Antibody Fv mutants against ribosomal protein uL29

A lysine near the target's N-terminus, held between light-chain carboxylates, is the most distinctive residue of this largely helical site. The target is large ribosomal subunit protein uL29 from an unclassified Microgenomates organism. All structures and binding outcomes here are computed, and none is measured.

Target: MKRKDKIQIHTMNKTELASQIQAIGEQIKKMKMERYTKPAKNVHEITIAKRKYAIMKTVLSQKHQGESV

Starting Fv: VH: EVQLVESGGGLVQPGGSLRLSCVASGLTSNVYAASWVRQAPGKGLEWVSAIRLFSGETYYSDSVKGRFTISRDSSMNTLYLQMDSLRVEDTAVYFCARMAYLLDPRTGSFNTAWHYWGQGTLVTVSS VL: QSVVTQPPSVSAAPGQKVTISCSGGSFDDERVSLSWYQQLPGTAPKLLIYDENNRPSGIPDRFSGSKSGTSATLDITGLQTGDEADYYCGTTDLITFTTVFGGGTKLTVL

Structure prediction before any mutation:
């Protein structure tokens, strides 16, 4: 993942980050559906998107840990 | 499809006020920031202000800081620019723009540029 | 702060290639993103290139961007009369979204 993407993800507050996690999840679902009509095009792209989704969820979990007291 | 429509431009005297609006349709949750960009007649583009739509944090160019206020409604579909203490040099076409985390599946990059633009609304400040 | 500099004009014949240059001290900063915009006469700007060398959907591959150090270029090949426009490069701060545009380059297709 590019350093610019890391800067953006870590700058988001919890609300913004949660919203963008939902947006990338919807994009992954859309790419999976397009796979049935354009099968070879999206395999690498889905993997990249899933990795970003996982990283963003990890950062969101870290921000929640800072608030559970 | 995303469409942006500006309104509220007009003729105003120096020292006056105007409020610009930009109504968006077709926005998705991945649109996270908005801005105003202006262009004086025969001149280049100049960034004016931006807002993070979800947090409400605002940013201003030095040329408008303290005089202009960017805001949005609770739906985030309408963007506003309140312009106070207007000067002749504020005369320009004012464009609204939106930035999206439109994930590029091929490169893995987030889009970090002004993707969606309105057609602009003209503000003329003269006596 | 950082100034973004472009030539005021360039020209070339249909079918040829043109290169539009852009320079700025902030281009090496990882906190900023470099983009190119096309503005056809009487219209709003349109995003051509984002993050220095990526094309958004719908932009043909005859438009390409690159950056090295504090210099960036937009290359346009197979010039068409419809490419006659003003072209802006600019940087956007990833945190504040502060955007610094160049002065613009008018492309004339002769």
């Amino acid at each position: 993942m590019k350093r610019k993407d890391k800067i953006q993800i870590h700058t988001m507050n919890k609300t913004e980050l949660a919203s963008q996690i939902q947006a990338i999840g919807e994009q992954i679902k859309k790419m999976k559906m397009e796979r049935y009509t354009k099968p070879a095009k999206n395999v690498h792209e889905i993997t990249i998107a899933k990795r970003k989704y996982a990283i963003m969820k990890t950062v969101l979990s870290q921000k929640h840990q800072g608030e559970s007291v | 499809e995303v469409q942006l429509v500006e309104s509220g431009g007009g003729l105003v005297q120096p020292g006056g006020s105007l409020r610009l609006s930009c109504v968006a349709s077709g926005l998705t949750s991945n649109v996270y920031a908005a801005s105003w960009v202006r262009q004086a007649p025969g001149k280049g583009l100049e960034w004016v202000s931006a807002i993070r739509l979800f947090s409400g944090e605002t940013y201003y160019s030095d040329s408008v800081k303290g005089r202009f206020t960017i805001s949005r409604d609770s739906s985030m579909n309408t963007l506003y620019l309140q312009m106070d203490s207007l000067r002749v040099e504020d005369t320009a076409v004012y464009f609204c723009a939106r930035m999206a985390y439109l994930l590029d599946p091929r490169t893995g990059s987030f889009n970090t540029a002004w993707h969606y633009w309105g057609q602009g609304t003209l503000v003329t400040v003269s006596s | 702060q950082s100034v973004v500099t472009q030539p005021p004009s360039v020209s070339a014949a249909p079918g040829q290639k043109v290169t539009i240059s852009c320079s700025g001290g902030s281009f090496d900063d990882e906190r900023v993103s470099l983009s190119w915009y096309q503005q056809l006469p009487g219209t709003a700007p349109k995003l051509l290139i984002y993050d220095e060398n990526n094309r958004p959907s719908g932009i043909p591959d005859r438009f390409s961007g690159s950056k090295s150090g504090t210099s960036a270029t937009l290359d346009i090949t197979g010039l068409q009369t419809g490419d006659e426009a003003d072209y802006y490069c600019g940087t956007t701060d990833l945190i504040t979204f502060t955007t610094v545009f160049g002065g613009g380059t008018k492309l004339t297709v002769l």

H: and L: mark the heavy and light chains, each numbered sequentially, and unprefixed residues belong to the target. Each mutant is compared with the parent sequence, the best design up to that point.

1. H:R106T changes a CDR-H3 arginine that only grazes E45 and I48. If it is introduced, the predicted verdict for binding is no change. The threonine still brushes E45, so the long cationic side chain probably contributes little.

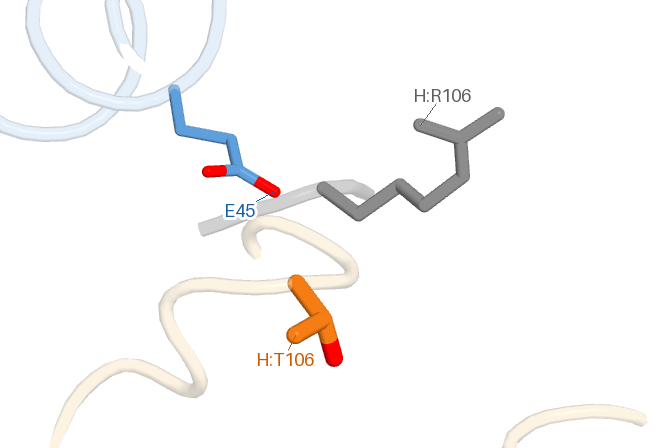
H:R106T beside E45, with the old side chain gray, the new one orange and target residues blue. The close-ups each come from a single predicted structure, whose polar contacts are dashed; the text goes by what most predictions agree on, which may be fewer bonds.

2. H:Y32T+H:L103E+H:F110R+L:I95S replaces a tyrosine skirting Q8, E16 and Q20, a leucine against I24, Q27, A49 and K52, a phenylalanine on D5, I9 and M56, and an isoleucine on I7 and T11. Swapped into the parent sequence, the set impairs predicted binding. No reliable pose emerges. Putting charges on largely nonpolar surfaces is a plausible cause, though no mutation is isolated.

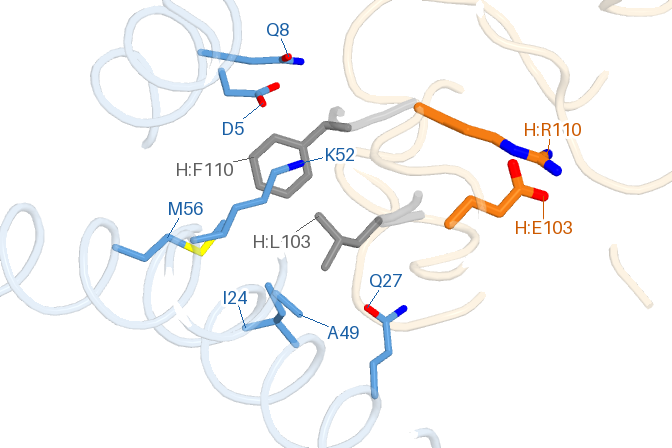
H:F110R and H:L103E with D5, I24, Q27, A49, K52 and M56.

3. H:P105K+L:E30S removes a proline resting on M31 and E45 and a glutamate paired with R3. With both applied, modelled binding is maintained. H:K105 forms a salt bridge to E34, while the R3 pairing and the H:L103 backbone hydrogen bond to Q27 disappear. Gain and loss may cancel.

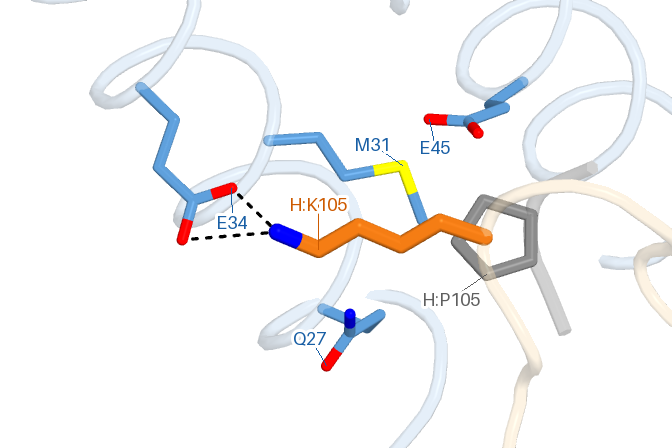
H:P105K with Q27, M31, E34 and E45.

4. H:T112S trims a CDR-H3 threonine in marginal contact with Q8. As a result, predicted affinity is neither gained nor lost. Serine sits just as lightly on Q8, suggesting that the methyl group is dispensable here.

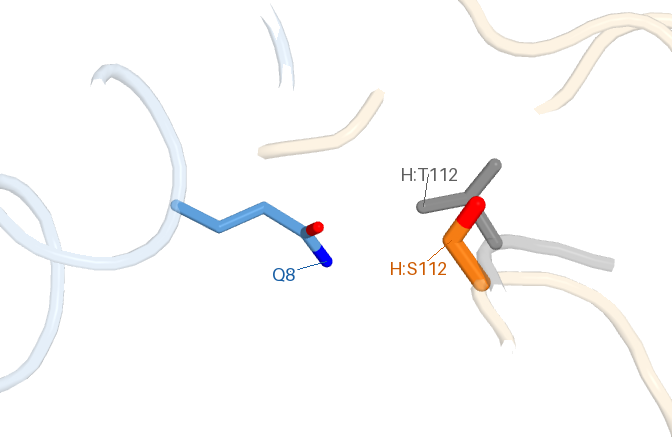
H:T112S beside Q8.

5. H:R52K+H:L103I+H:F110I+L:S33I alters the salt-bridge partner of E16, the hydrophobic residues facing I24 and I9, and a serine near K4. Taken together, these appear to disfavor binding in the prediction. The complex has no dependable pose. Charge and hydrophobicity are largely preserved, so lysine's shorter reach or isoleucine's β-branching may be responsible.

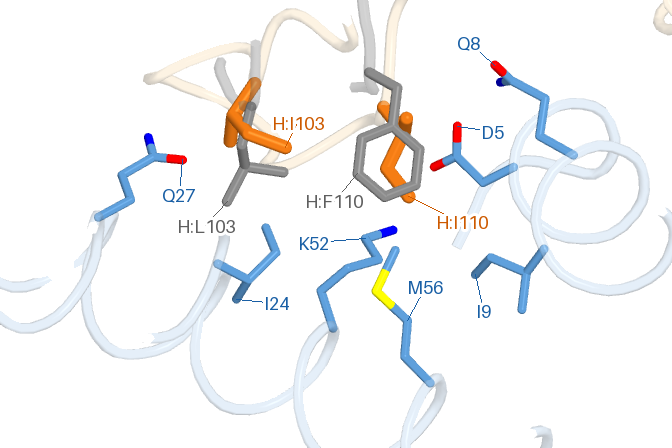
H:F110I and H:L103I with D5, I9, I24, Q27, K52 and M56.

6. H:F54P+L:L94Y changes a CDR-H2 ring lying on E16 and S19 and a CDR-L3 leucine against K4 and Q8. Predicted affinity goes down. The Fv cannot be placed with confidence. Proline may distort the loop while removing its flat contact face, or tyrosine may crowd the target.

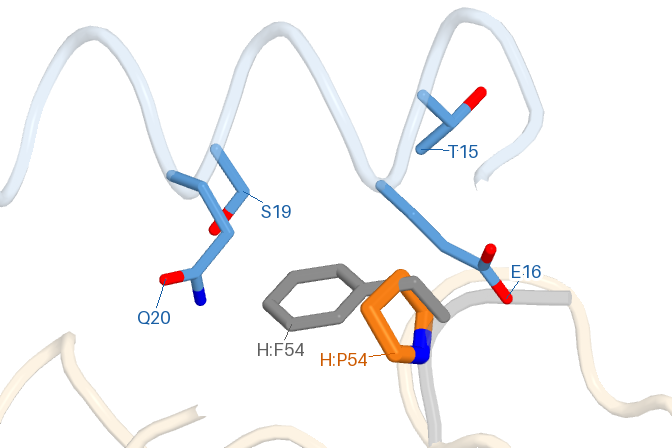
H:F54P with T15, E16, S19 and Q20.

7. H:R52E reverses the charge of the CDR-H2 arginine paired with E16. If it is introduced, the computed verdict is severe impairment. No trustworthy pose remains. This single mutation probably turns attraction to E16 into repulsion.

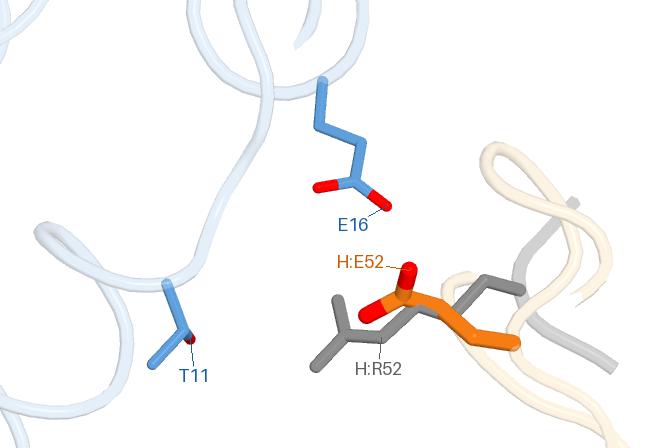
H:R52E with T11 and E16.

8. H:F54K+H:G108W+L:N54Q+L:I95Y replaces the ring on E16 and S19, a glycine whose backbone hydrogen-bonds to K52, an asparagine near K2, and the isoleucine on I7 and T11. Swapped in, the combination weakens predicted binding. The pose is uncertain. Oversized aromatics or loss of the H:F54 ring could each explain it.

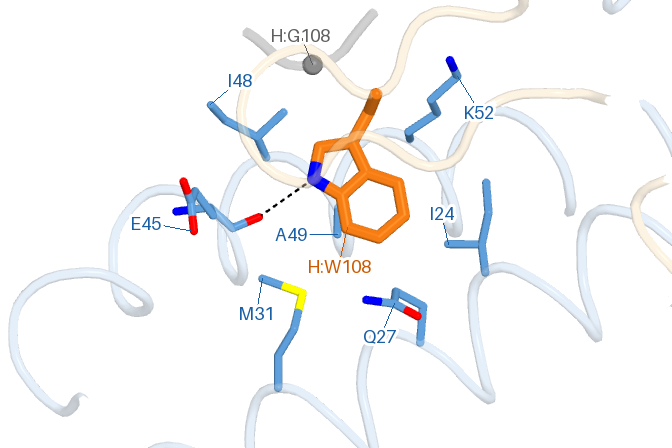
H:G108W among Q27, M31, E45, I48, A49 and K52.

9. H:N30S+H:G108L+H:F110L+L:E30D changes an asparagine grazing Q20 and A23, the glycine at K52, the phenylalanine on D5, I9 and M56, and the partner of R3. With these applied, expected binding holds steady. H:L108 keeps the backbone bond and reaches Q27 and A49. H:L110 covers D5, Q8 and I9 but loses M56, and L:D30 still pairs with R3. Added packing may offset what the smaller H:L110 gives up.

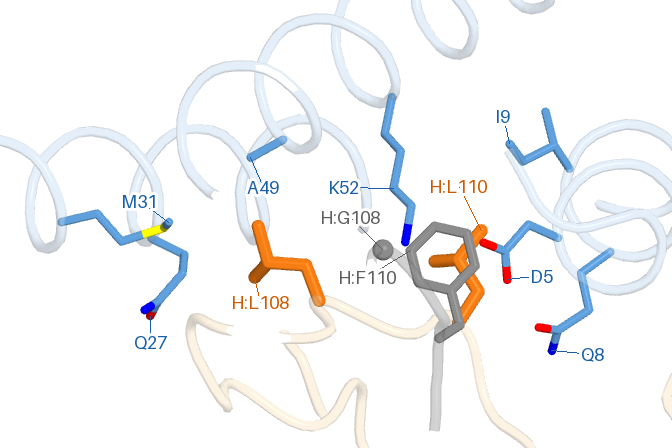
H:F110L and H:G108L with D5, Q8, I9, Q27, A49 and K52.

10. H:Y101R replaces a CDR-H3 tyrosine lying across Q8, M12 and Q20. As a result, predicted affinity rises sharply, and this mutant becomes the parent sequence. The arginine leans on Q27, while H:Y32 settles against M12 and H:L102 against Q20, and some other contacts lapse. These shifts hardly explain so large a gain. A flexible cation may suit the polar surface around E16 and Q20 better than a rigid ring.

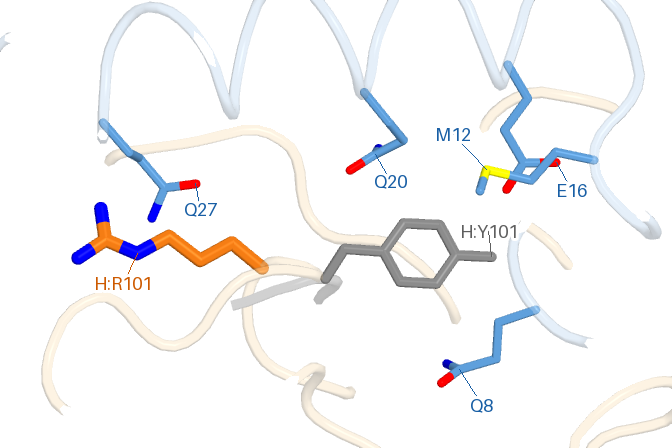
H:Y101R with Q8, M12, E16, Q20 and Q27.

11. H:L102I+H:P105A+H:R106Y+H:N111G alters CDR-H3 residues that rest on Q20 and M31 and brush E45 and Q8, respectively. Taken as a group, they appear unfavorable to modelled binding. H:I102 leaves Q20, H:A105 meets E45, H:Y106 skims N42, and H:Y32 comes off M12 and E16. H:R101 gains a salt bridge to E16, but the lost packing may outweigh it.

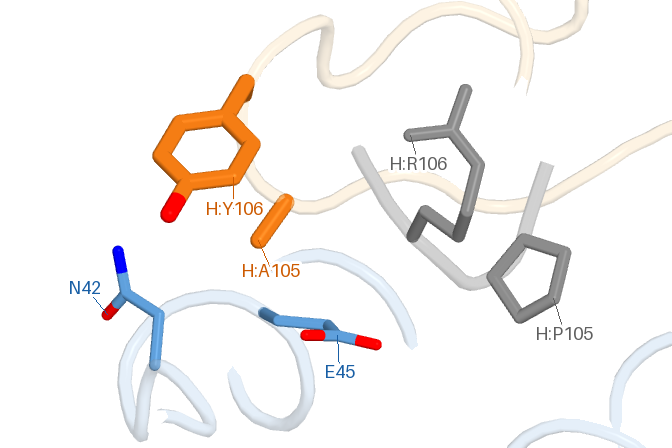
H:P105A and H:R106Y with N42 and E45, the old binder overlaid on the new pose.

12. H:Y32P+H:F110L+L:E30D+L:E52D changes the tyrosine on M12 and E16, the phenylalanine now on D5, Q8, I9 and K52, and the glutamates paired with R3 and K4. Predicted affinity stays about the same. Both aspartates keep their salt bridges, and H:L110 retains all but I9. H:P32 makes little contact, but H:L102 takes over M12, which may compensate.

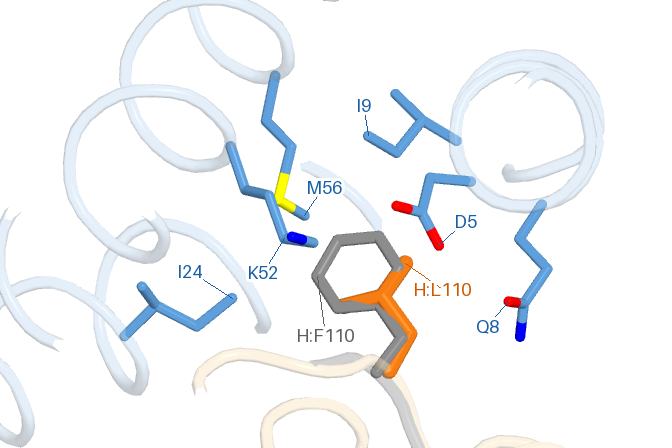
H:F110L with D5, Q8, I9, I24, K52 and M56.

13. H:G108L+H:N111S changes the glycine bonded to K52 and an asparagine at the edge of Q8. If both are introduced, the predicted verdict is impairment. H:L108 keeps its bond and touches A49, H:S111 has no lasting contact, and H:Y32 and H:L102 lose their packing, as in mutant 11. Both mutants replace H:N111, whereas H:G108L is tolerated in mutant 9, so the asparagine may support the loop's shape.

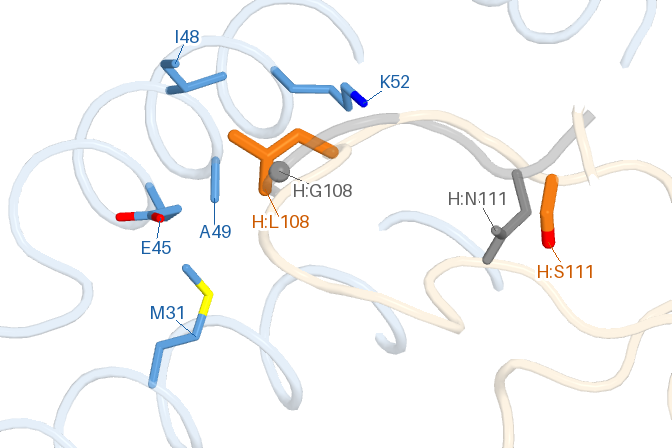
H:G108L and H:N111S with M31, E45, I48, A49 and K52.

14. H:Y32P+H:F54Y+H:W114T+L:E30D replaces the tyrosine on M12 and E16, the ring on E16 and S19, a tryptophan without steady target contact, and the partner of R3. Swapped into the parent sequence, the set boosts predicted binding and is carried forward. H:Y54 extends to T15 and hydrogen-bonds to S19, while H:S29 bonds to the backbone of S19 and A23. H:P32 only grazes E16, and L:D30 holds R3. The added hydroxyl is an attractive explanation, but it is not tested alone.

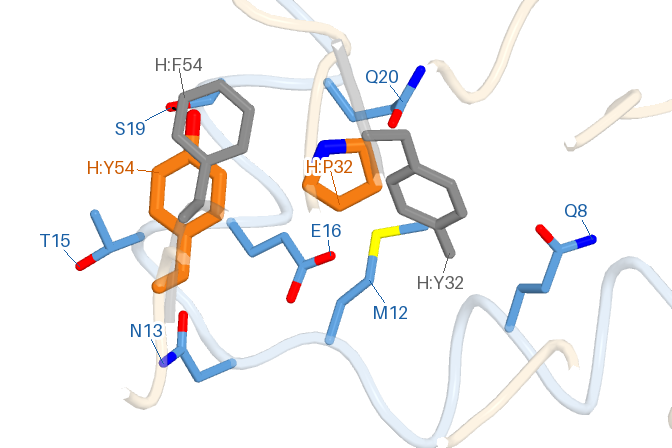
H:F54Y and H:Y32P with M12, T15, E16, S19 and Q20.

15. H:P105A+L:V32M changes the proline on M31 and E45 and a CDR-L1 valine whose backbone bonds to K4. With both applied, modelled binding is enhanced, and the pair joins the parent sequence. Both positions keep their contacts, and H:S109 gains a hydrogen bond to K2. The contacts say little about the cause, and H:P105A also occurs in the poorer mutant 11, so neither mutation earns sole credit.

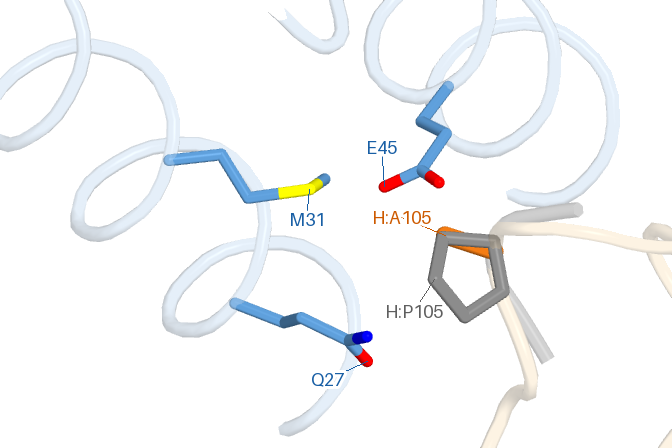
H:P105A with Q27, M31 and E45.

16. H:L103R+H:F110Y replaces the leucine against I24, A49 and K52 and the phenylalanine spanning D5, I9, Q20, K52 and M56. As a result, much predicted affinity is lost. The pose shifts, and H:R103 hydrogen-bonds to Q27 but abandons the leucine's packing. H:Y110 bonds to Q20 while leaving I9 and K52, and H:S29 loses S19 and A23. New polar bonds apparently cannot repay the disrupted hydrophobic fit.

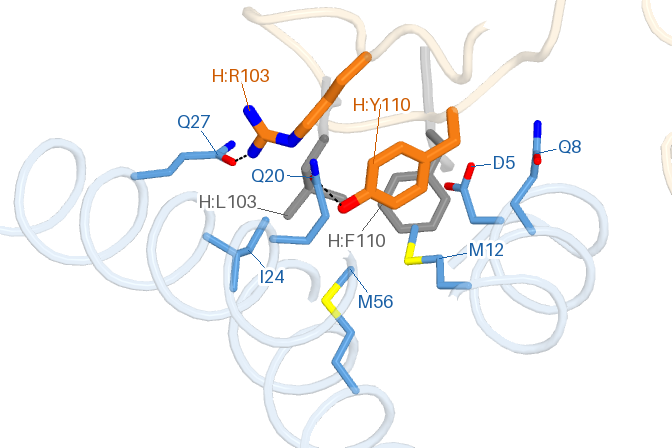
H:F110Y and H:L103R with D5, Q8, M12, Q20, I24, Q27 and M56.

The best design overall is mutant 15, carrying H:Y32P+H:F54Y+H:Y101R+H:P105A+H:W114T+L:E30D+L:V32M. Its predicted binding is far better than that of the starting Fv, and its interface is modelled with confidence.

Final Fv: VH: EVQLVESGGGLVQPGGSLRLSCVASGLTSNVPAASWVRQAPGKGLEWVSAIRLYSGETYYSDSVKGRFTISRDSSMNTLYLQMDSLRVEDTAVYFCARMARLLDARTGSFNTATHYWGQGTLVTVSS VL: QSVVTQPPSVSAAPGQKVTISCSGGSFDDDRMSLSWYQQLPGTAPKLLIYDENNRPSGIPDRFSGSKSGTSATLDITGLQTGDEADYYCGTTDLITFTTVFGGGTKLTVL

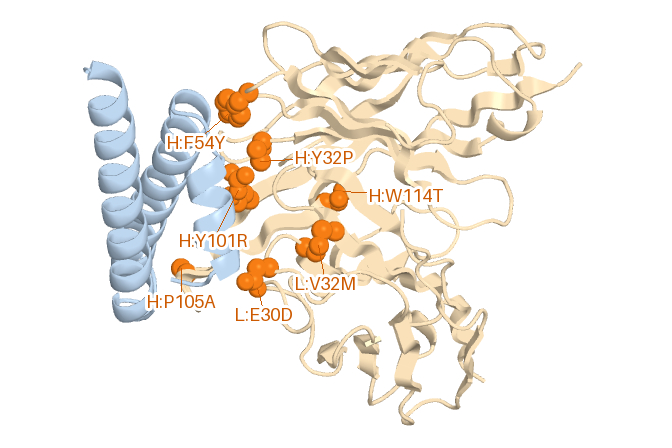
The whole final complex, with the target pale blue, the binder pale orange and side chains that differ from the start as orange spheres.

The predictions favor arginine at H:52 and H:101. In the final model both pair with E16, and H:R101 also hydrogen-bonds to Q8 and Q20. They favor hydrophobic side chains in CDR-H3: leucine at H:103 against I24, A49 and K52, and phenylalanine at H:110 against I9 and M56, with leucine tolerated there. Tyrosine at H:54 suits T15, E16 and S19, and a small residue at H:105 fits M31 and E45. On the light chain, carboxylates at L:30, L:51 and L:52 meet R3 and K4, while aliphatic L:L94 and L:I95 cover K4, I7, Q8 and T11.

The clearest thing to avoid is negative charge at H:52. On evidence from combined mutations only, the predictions also disfavor charged or hydroxyl-bearing residues at H:103 and H:110, loss of the H:54 ring, bulky aromatics at H:108, L:94 or L:95, and replacement of H:N111.